Changes to a 64-residue minibinder against prefoldin subunit beta

The target is prefoldin subunit beta from Dacini, possibly a single domain of it: MDQKPQIYSKYAILTRTTELRMHTSAEVPCDRSTEVQTFTMVGGTLIKMFQTKVPVEIAGSRNMSTVQILDLVHHKPIYENLYECPQDNLLKVSETLWPYVIAIMEPERRLQLVKKIEHCKWIIYLKINDLVRVSGAAFGKKSIYYDCIIRYIGNVAELYPVGYVFGLELLV

The starting binder is: MIELLEEKKVTADGEEYDKFIFKVTDDDGKEMKVLLLVNKDGRAFLFLTPVSGKGNVPLYKRKR

Folding the sequences together gives this model.
Amino acid sequence: MDQKPQIYSKYAILTRTTELRMHTSAEVPCDRSTEVQTFTMVGGTLIKMFQTKVPVEIAGSRNMSTVQILDLVHHKPIYENLYECPQDNLLKVSETLWPYVIAIMEPERRLQLVKKIEHCKWIIYLKINDLVRVSGAAFGKKSIYYDCIIRYIGNVAELYPVGYVFGLELLV
Amino acid sequence: MIELLEEKKVTADGEEYDKFIFKVTDDDGKEMKVLLLVNKDGRAFLFLTPVSGKGNVPLYKRKR
């Protein structure tokens, strides 16, 4: 009888502002004194989830996940510790979508993108030579749209340290 | 608000471009950087994140 190891997405974002309790390394909490270390993190915070090698029991899982908080922008392990996070406060992000999500510097806007499921499906299938439109709103021209051809999808470290940007040829 | 951060000439794949890096600040004070390349023929290439600006996704499917 084969055991089926449970495979988790390694990446997620918080769905809402969450108080994260620091996880100690001991399997049994040895220091249950009044000094509980917690951090409050906003919705859209980048999360790395740690998967269990073998599911121990579903009824005993307590609907919590062990997570690490990612700070990809500063390239510093400010949050090296592990935390416990309610599973309901996590929104898993596929490896295919992740590069687009981490390129968004503002947590609220990451969450807004990930919640637009059909839009995310469209984004991950974009390819070189696809026709798209860009809103001029970012440039103060809210009523203007520009027709473009995708010529590049990838990292441009000079602009952003991580994630994907689109390189767009402007038509006309 | 748009602020020019860098302007110089670069060469890529044997073709010369004017390179511009702008800092764009929207009405809510949110910042992003945009890269613009323009070749001698006037073809323009804009590099930006897939989501920028408040409340909108920057890319839309062209309906044709």

At the site, the binder's fourth strand pairs with the target strand running from Phe166 to Leu170, and its tail pairs with target Arg133 and Ser135. Other binder side chains meet target Trp122, Phe139, Tyr152 and the loop from Glu158 to Tyr160. Throughout, residues numbered 100 or above are the target's, and lower numbers are the binder's. All structures and outcomes come from computer prediction, with nothing measured in a laboratory.

Step 1 applies L46Q and L59Y to the starting design, and the modelled interaction gets much weaker. Binder Leu46 pairs its backbone with target Leu168, while Leu59 in the tail rests against Trp122 and Phe166. The variant has no reliable placement on the target. A polar glutamine or a bulky tyrosine could each suit these hydrophobic surroundings poorly. The starting design remains the running best.

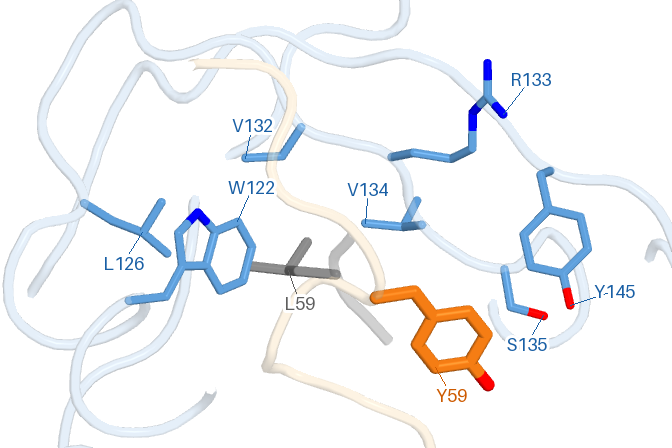
L59Y near target Trp122, Val132 and Val134, with the old side chain in gray, the new one in orange and target residues in blue. Each close-up shows one of several predicted models, with close polar atoms joined by dashes; only those that persist from model to model count as bonds in the text.

Step 2 combines S52D, Y60L and K61P, which strengthen the modelled interaction. Binder Asp52 reaches target Ala138, where serine had no consistent partner. Leu60 keeps the backbone bond to Arg133 and the contact with Tyr145 but loses Ser135. Pro61 lies against Trp122, as lysine did, and adds a backbone hydrogen bond to Arg133; Leu59 gains one to His119. Proline may stiffen the tail usefully, though its share cannot be separated. All three changes enter the running best.

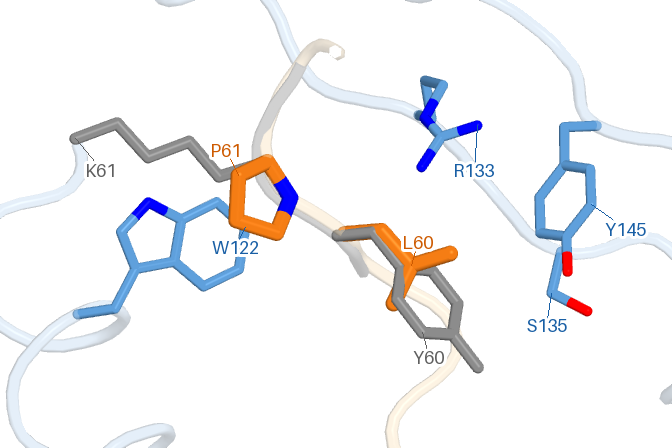
Y60L and K61P with target Trp122, Arg133, Ser135 and Tyr145.

Step 3 introduces G55T and R62K, and the modelled interaction weakens. Binder Gly55 makes a backbone hydrogen bond to target Lys116, whereas threonine only grazes Arg109 and Ala138. Nearby, Asp52 loses Ala138, and the bonds from Gly53 to Arg109 and Leu59 to His119 disappear. Lys62 keeps arginine's contacts with Leu131 and Val132 and adds a salt bridge to Asp147. The loop may need glycine's flexibility more than the tail needs that bridge. Neither change is kept.

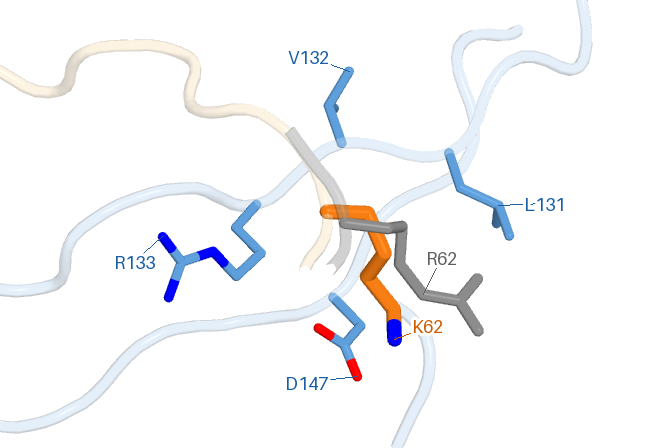
R62K beside target Leu131, Val132, Arg133 and Asp147.

With A44H and L46I in step 4, the modelled interaction becomes far weaker. Both sit in the binder's fourth strand and keep their backbone pairing, and His44 touches target Leu170 as alanine did. Ile46, however, contacts Leu170 in place of leucine's partner Phe139. Binder Ile2 also loses Phe139, and Lys33 loses its bond to the Glu158 backbone. Branching closer to the backbone may disturb the packing around Phe139. The running best stands.

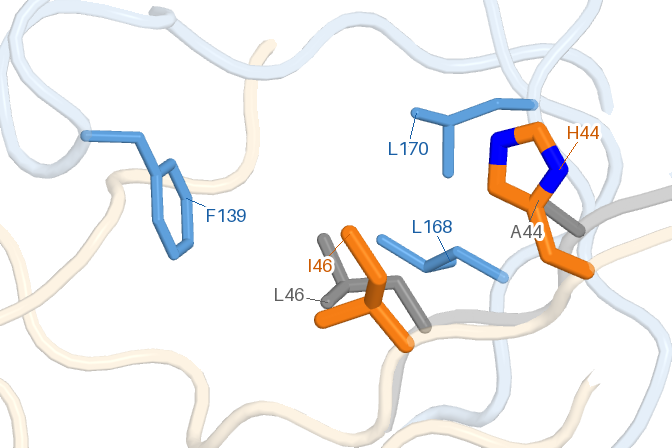
L46I and A44H with target Phe139, Leu168 and Leu170.

Step 5 tries K30R and L46V and gives a weaker modelled interaction. Binder Lys30, in the third strand, lies against target Arg109, while arginine finds no lasting contact. Val46 keeps the backbone pairing and touches Leu168 and Leu170 but not Phe139. Ile2 and Lys33 lose the same contacts as in step 4, suggesting that an early branch at position 46 fits poorly. Both changes are dropped.

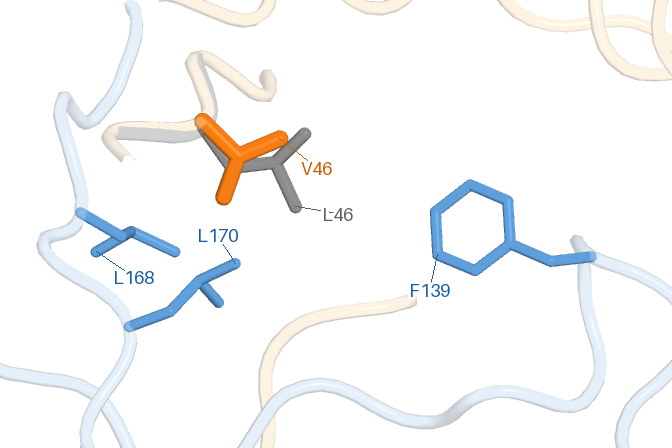
L46V among target Phe139, Leu168 and Leu170.

Step 6 brings K30E, L35N and L60F together; the modelled interaction is much weaker. In the running best, binder Lys30 touches target Arg109, Leu35 touches Leu159, and Leu60 lies against Arg133 and Tyr145. The variant's position is too uncertain to assign new contacts. Polar asparagine is a plausible liability beside Leu159, but no change is isolated, and none is retained.

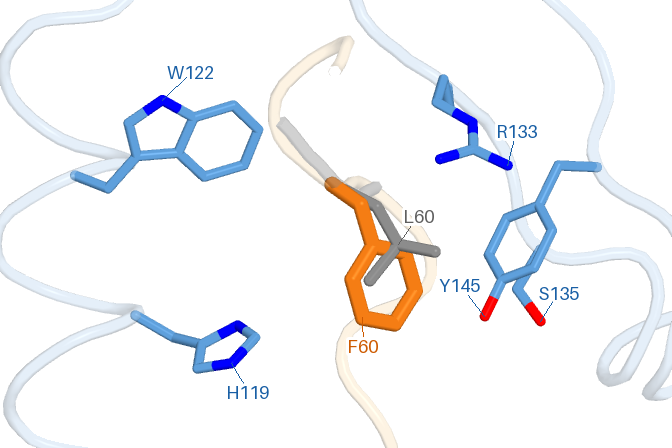
L60F near target Arg133, Ser135 and Tyr145.

In step 7, I21M and F47I sharply weaken the modelled interaction. Binder Ile21, in the second strand, contacts target Glu158, and Phe47, in the fourth, lies on Tyr152 and Gly167. No dependable arrangement emerges for the variant. Glycine leaves an open patch of strand that a flat ring can cover, and isoleucine probably covers it less well, though methionine may also contribute. The running best is unchanged.

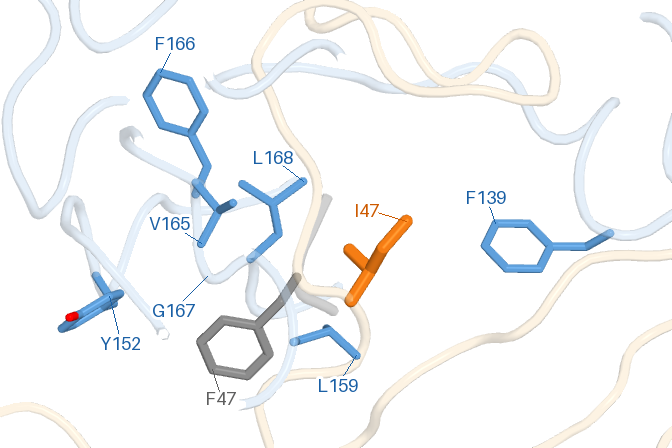
F47I facing target Tyr152, Val165 and Gly167.

Step 8 pairs G55S with L60Y, and the modelled interaction gets weaker. Binder Ser55 loses glycine's backbone bond to target Lys116 and finds no regular partner. Tyr60 keeps the backbone bond to Arg133 and the contact with Tyr145, but not leucine's packing against Arg133. Val24 gains Ala138. As in step 3, a side chain at position 55 accompanies the loss, which points tentatively to the missing glycine. The pair is discarded.

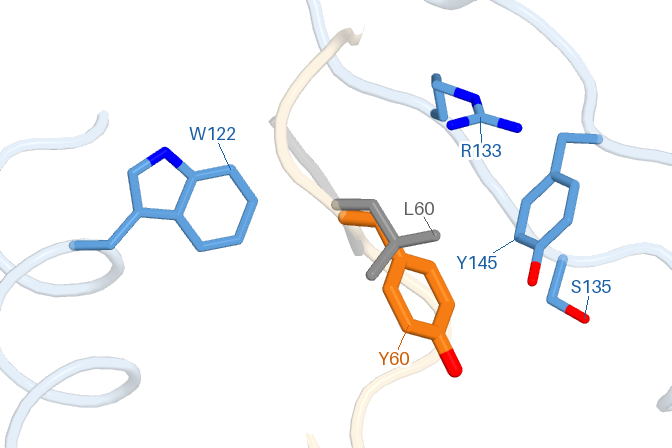
L60Y alongside target Arg133, Ser135 and Tyr145.

Step 9 makes K33F and F47L, leaving the modelled interaction far weaker. Binder Lys33, in the third strand, hydrogen-bonds to the target Glu158 backbone, touches Leu159 and bonds through its own backbone to Tyr160. Phenylalanine lacks lysine's side-chain donor, and Leu47 lacks the ring that covered Tyr152 and Gly167. Either could explain why the variant has no convincing placement. Neither is carried forward.

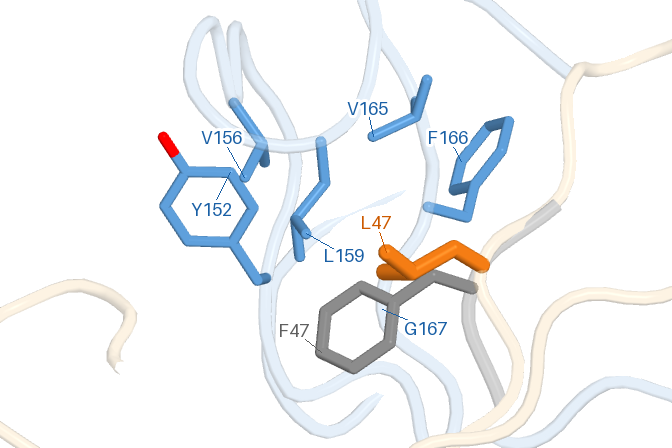
F47L near target Tyr152, Leu159 and Gly167.

Step 10 alters the same positions with K33Y and F47W, and the modelled interaction is again much weaker. The binder cannot be placed with confidence. Tryptophan is aromatic but may be too large for the space by target Tyr152 and Gly167, while tyrosine may fit the Glu158 loop less well than flexible lysine. The two effects remain entangled, and the running best stays.

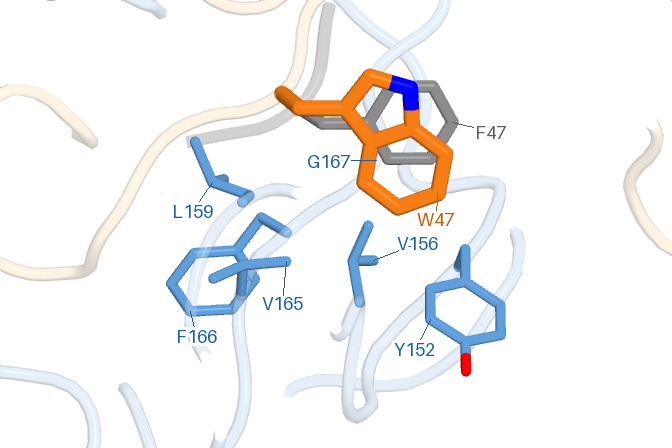
F47W near target Tyr152, Val156 and Gly167.

V24L, M32K and L35F make up step 11, which greatly weakens the modelled interaction. Beforehand, binder Val24 in the second strand touches target Phe139, Met32 in the third brushes Tyr160, and Leu35 meets Leu159. The variant yields no trustworthy contacts. Two larger side chains and a new charge could disrupt either the interface or the binder's own sheet. All three are set aside.

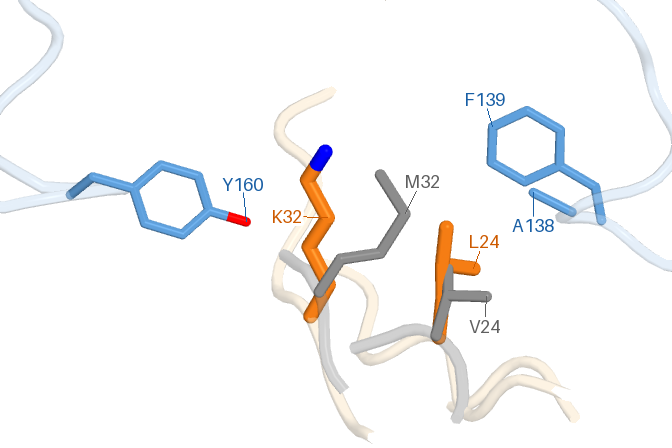
M32K and V24L, with the variant laid onto the earlier design's pose, near target Ala138, Phe139 and Tyr160.

Step 12 tests I21F and E31R, and the modelled interaction weakens. Binder Phe21 keeps isoleucine's contact with target Glu158 and adds Leu159, but Lys33 loses its side-chain contacts with both, suggesting that the ring displaces it. Position 31 has no steady partner before or after. In the tail, Arg62 gains Arg133 and Leu59 loses its bond to His119. The changes are not adopted.

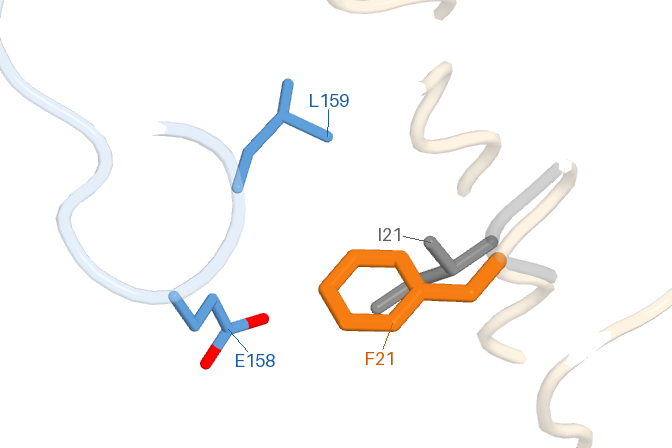
I21F against target Glu158 and Leu159.

Step 13 combines A44H with V57A and leaves the modelled interaction about the same. Binder His44 preserves the backbone bond and packing with target Leu170, and Ala57 in the loop touches His119 as valine did. The bonds from Lys33 to Glu158 and Leu59 to His119 vanish at little apparent cost, so neither seems essential. The tolerance of histidine makes L46I the likelier cause of the loss in step 4. The running best is retained.

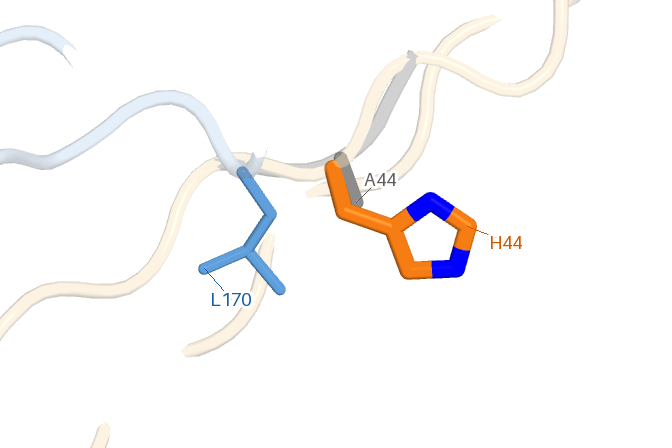
A44H next to target Leu170.

In step 14, L46M and K54M produce a weaker modelled interaction. Binder Met46 keeps the Leu168 backbone pairing and the Phe139 contact, and adds Val134. Met54 settles on Ala138, whereas lysine skimmed Arg109 and Gln112. Pro50 gains Ile123 and Val57 gains Lys116, while Leu59 loses its His119 bond. These contacts do not readily explain the decline. Both changes are left behind.

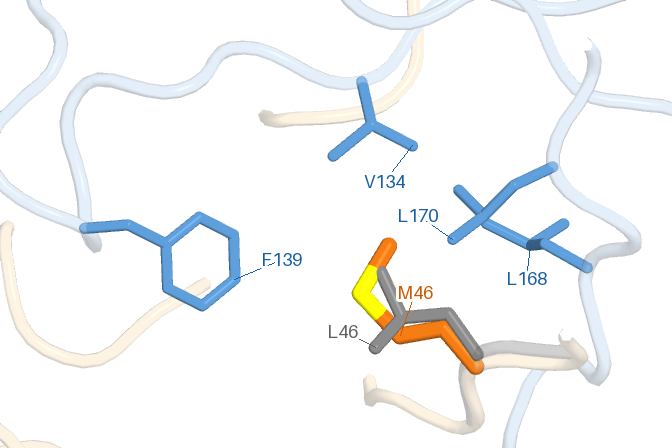
L46M with target Val134, Phe139, Leu168 and Leu170.

Step 15 introduces T49P and L59I, and the modelled interaction gets much stronger. Binder Pro49, just past the fourth strand, keeps threonine's contact with target Tyr160. Ile59 meets the same hydrophobic group as leucine, namely Trp122, Val132, Phe166 and Leu168, without the His119 bond. Pro50 trades Phe166 for Ala103, Val57 gains Ile123, and Lys33 loses its Glu158 bond. The contacts alone hardly account for so large a gain; proline may fix the loop's shape, and isoleucine may favor an extended tail. Both join the running best.

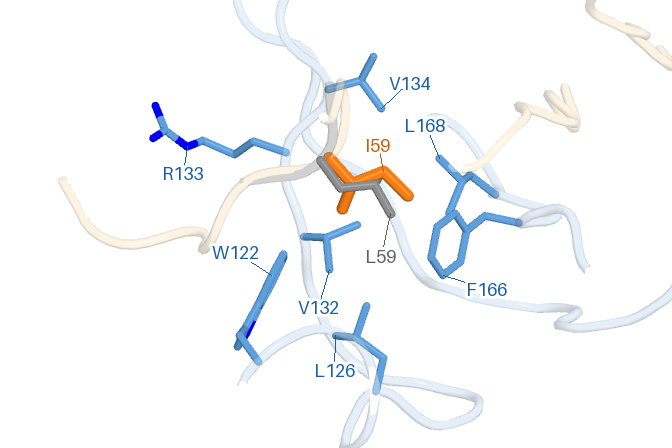
L59I among target Trp122, Val132, Phe166 and Leu168.

With P58L and L60Y in step 16, the modelled interaction grows stronger. Binder Leu58 keeps the backbone pairing with target Ser135, and Tyr60 keeps the pairing with Arg133 and the packing on Ser135 and Tyr145. Lys54 gains a backbone bond to Arg109 and Val57 gains Lys116, while Glu31 and Val51 lose Arg109 and Leu46 loses Phe139. Replacing proline may let the tail settle more comfortably. The result also suggests that G55S, more than tyrosine, was the problem in step 8. This variant becomes the running best.

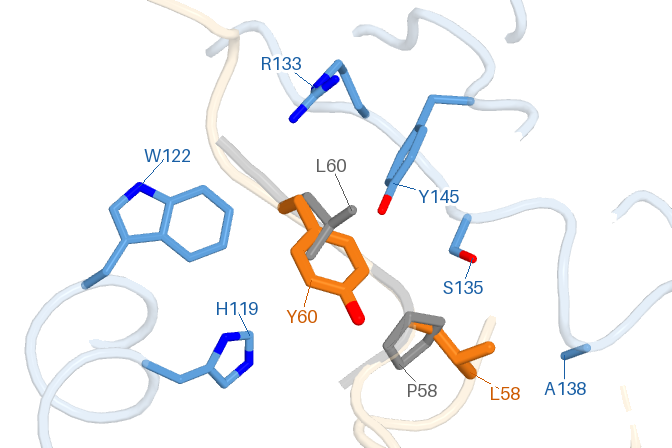
L60Y and P58L near target Arg133, Ser135 and Tyr145.

Step 17 applies Y60F and R62W, with no clear change in the modelled interaction. Binder Phe60 reproduces tyrosine's contacts, so the hydroxyl appears dispensable. Trp62 keeps arginine's contact with target Leu131 and adds Val132, Arg133 and a hydrogen bond to Asp147, without evident benefit. Neither change is taken up.

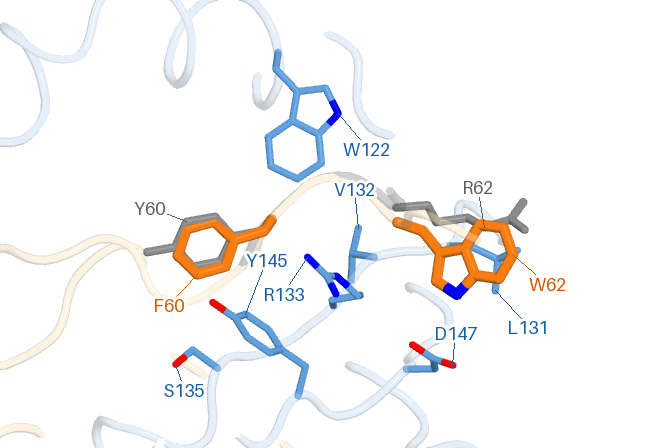
Y60F and R62W with target Leu131, Arg133, Tyr145 and Asp147.

The best design overall is that of step 16, whose modelled interaction is far stronger than the start's and whose interface is confidently predicted. It carries T49P, S52D, P58L, L59I and K61P, with position 60 back at tyrosine: MIELLEEKKVTADGEEYDKFIFKVTDDDGKEMKVLLLVNKDGRAFLFLPPVDGKGNVLIYPRKR

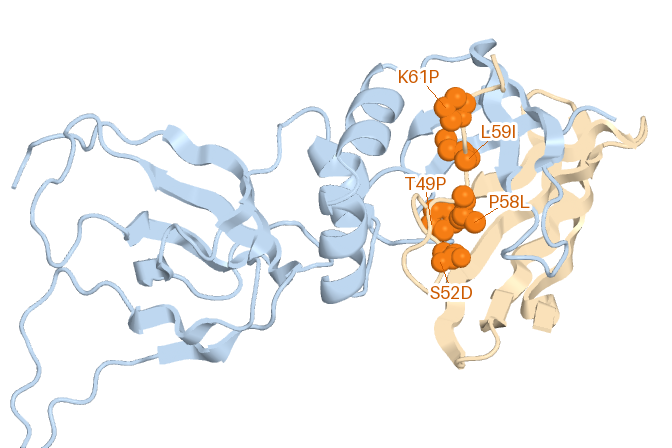
The final complex, with the target in pale blue, the binder in pale orange and side chains that differ from the start as orange spheres.

The predictions favor a binder that pairs with two target strands: binder positions 44, 46 and 48 with Leu170, Leu168 and Phe166, and positions 58 and 60 with Ser135 and Arg133. They favor leucine at 46, phenylalanine at 47 over Tyr152 and Gly167, and a branched aliphatic residue at 59 against Trp122 and Phe166. Lys33 and Leu35 cover target Leu159, while Lys19 and Arg43 form salt bridges to Glu158 and Glu169. In the loop and tail, the favored combination has prolines at 49 and 61, leucine at 58, and glycine at 55, whose backbone bonds to Lys116.

Positions 44, 57, 60 and 62 appear more tolerant, and extra contacts at 62 bring no clear predicted gain. The predictions argue against replacing Leu46, Phe47 or Gly55, putting rings at 21 or 33, or making 35 polar or bulkier. Because every step combines changes, each of these single-position preferences remains an inference.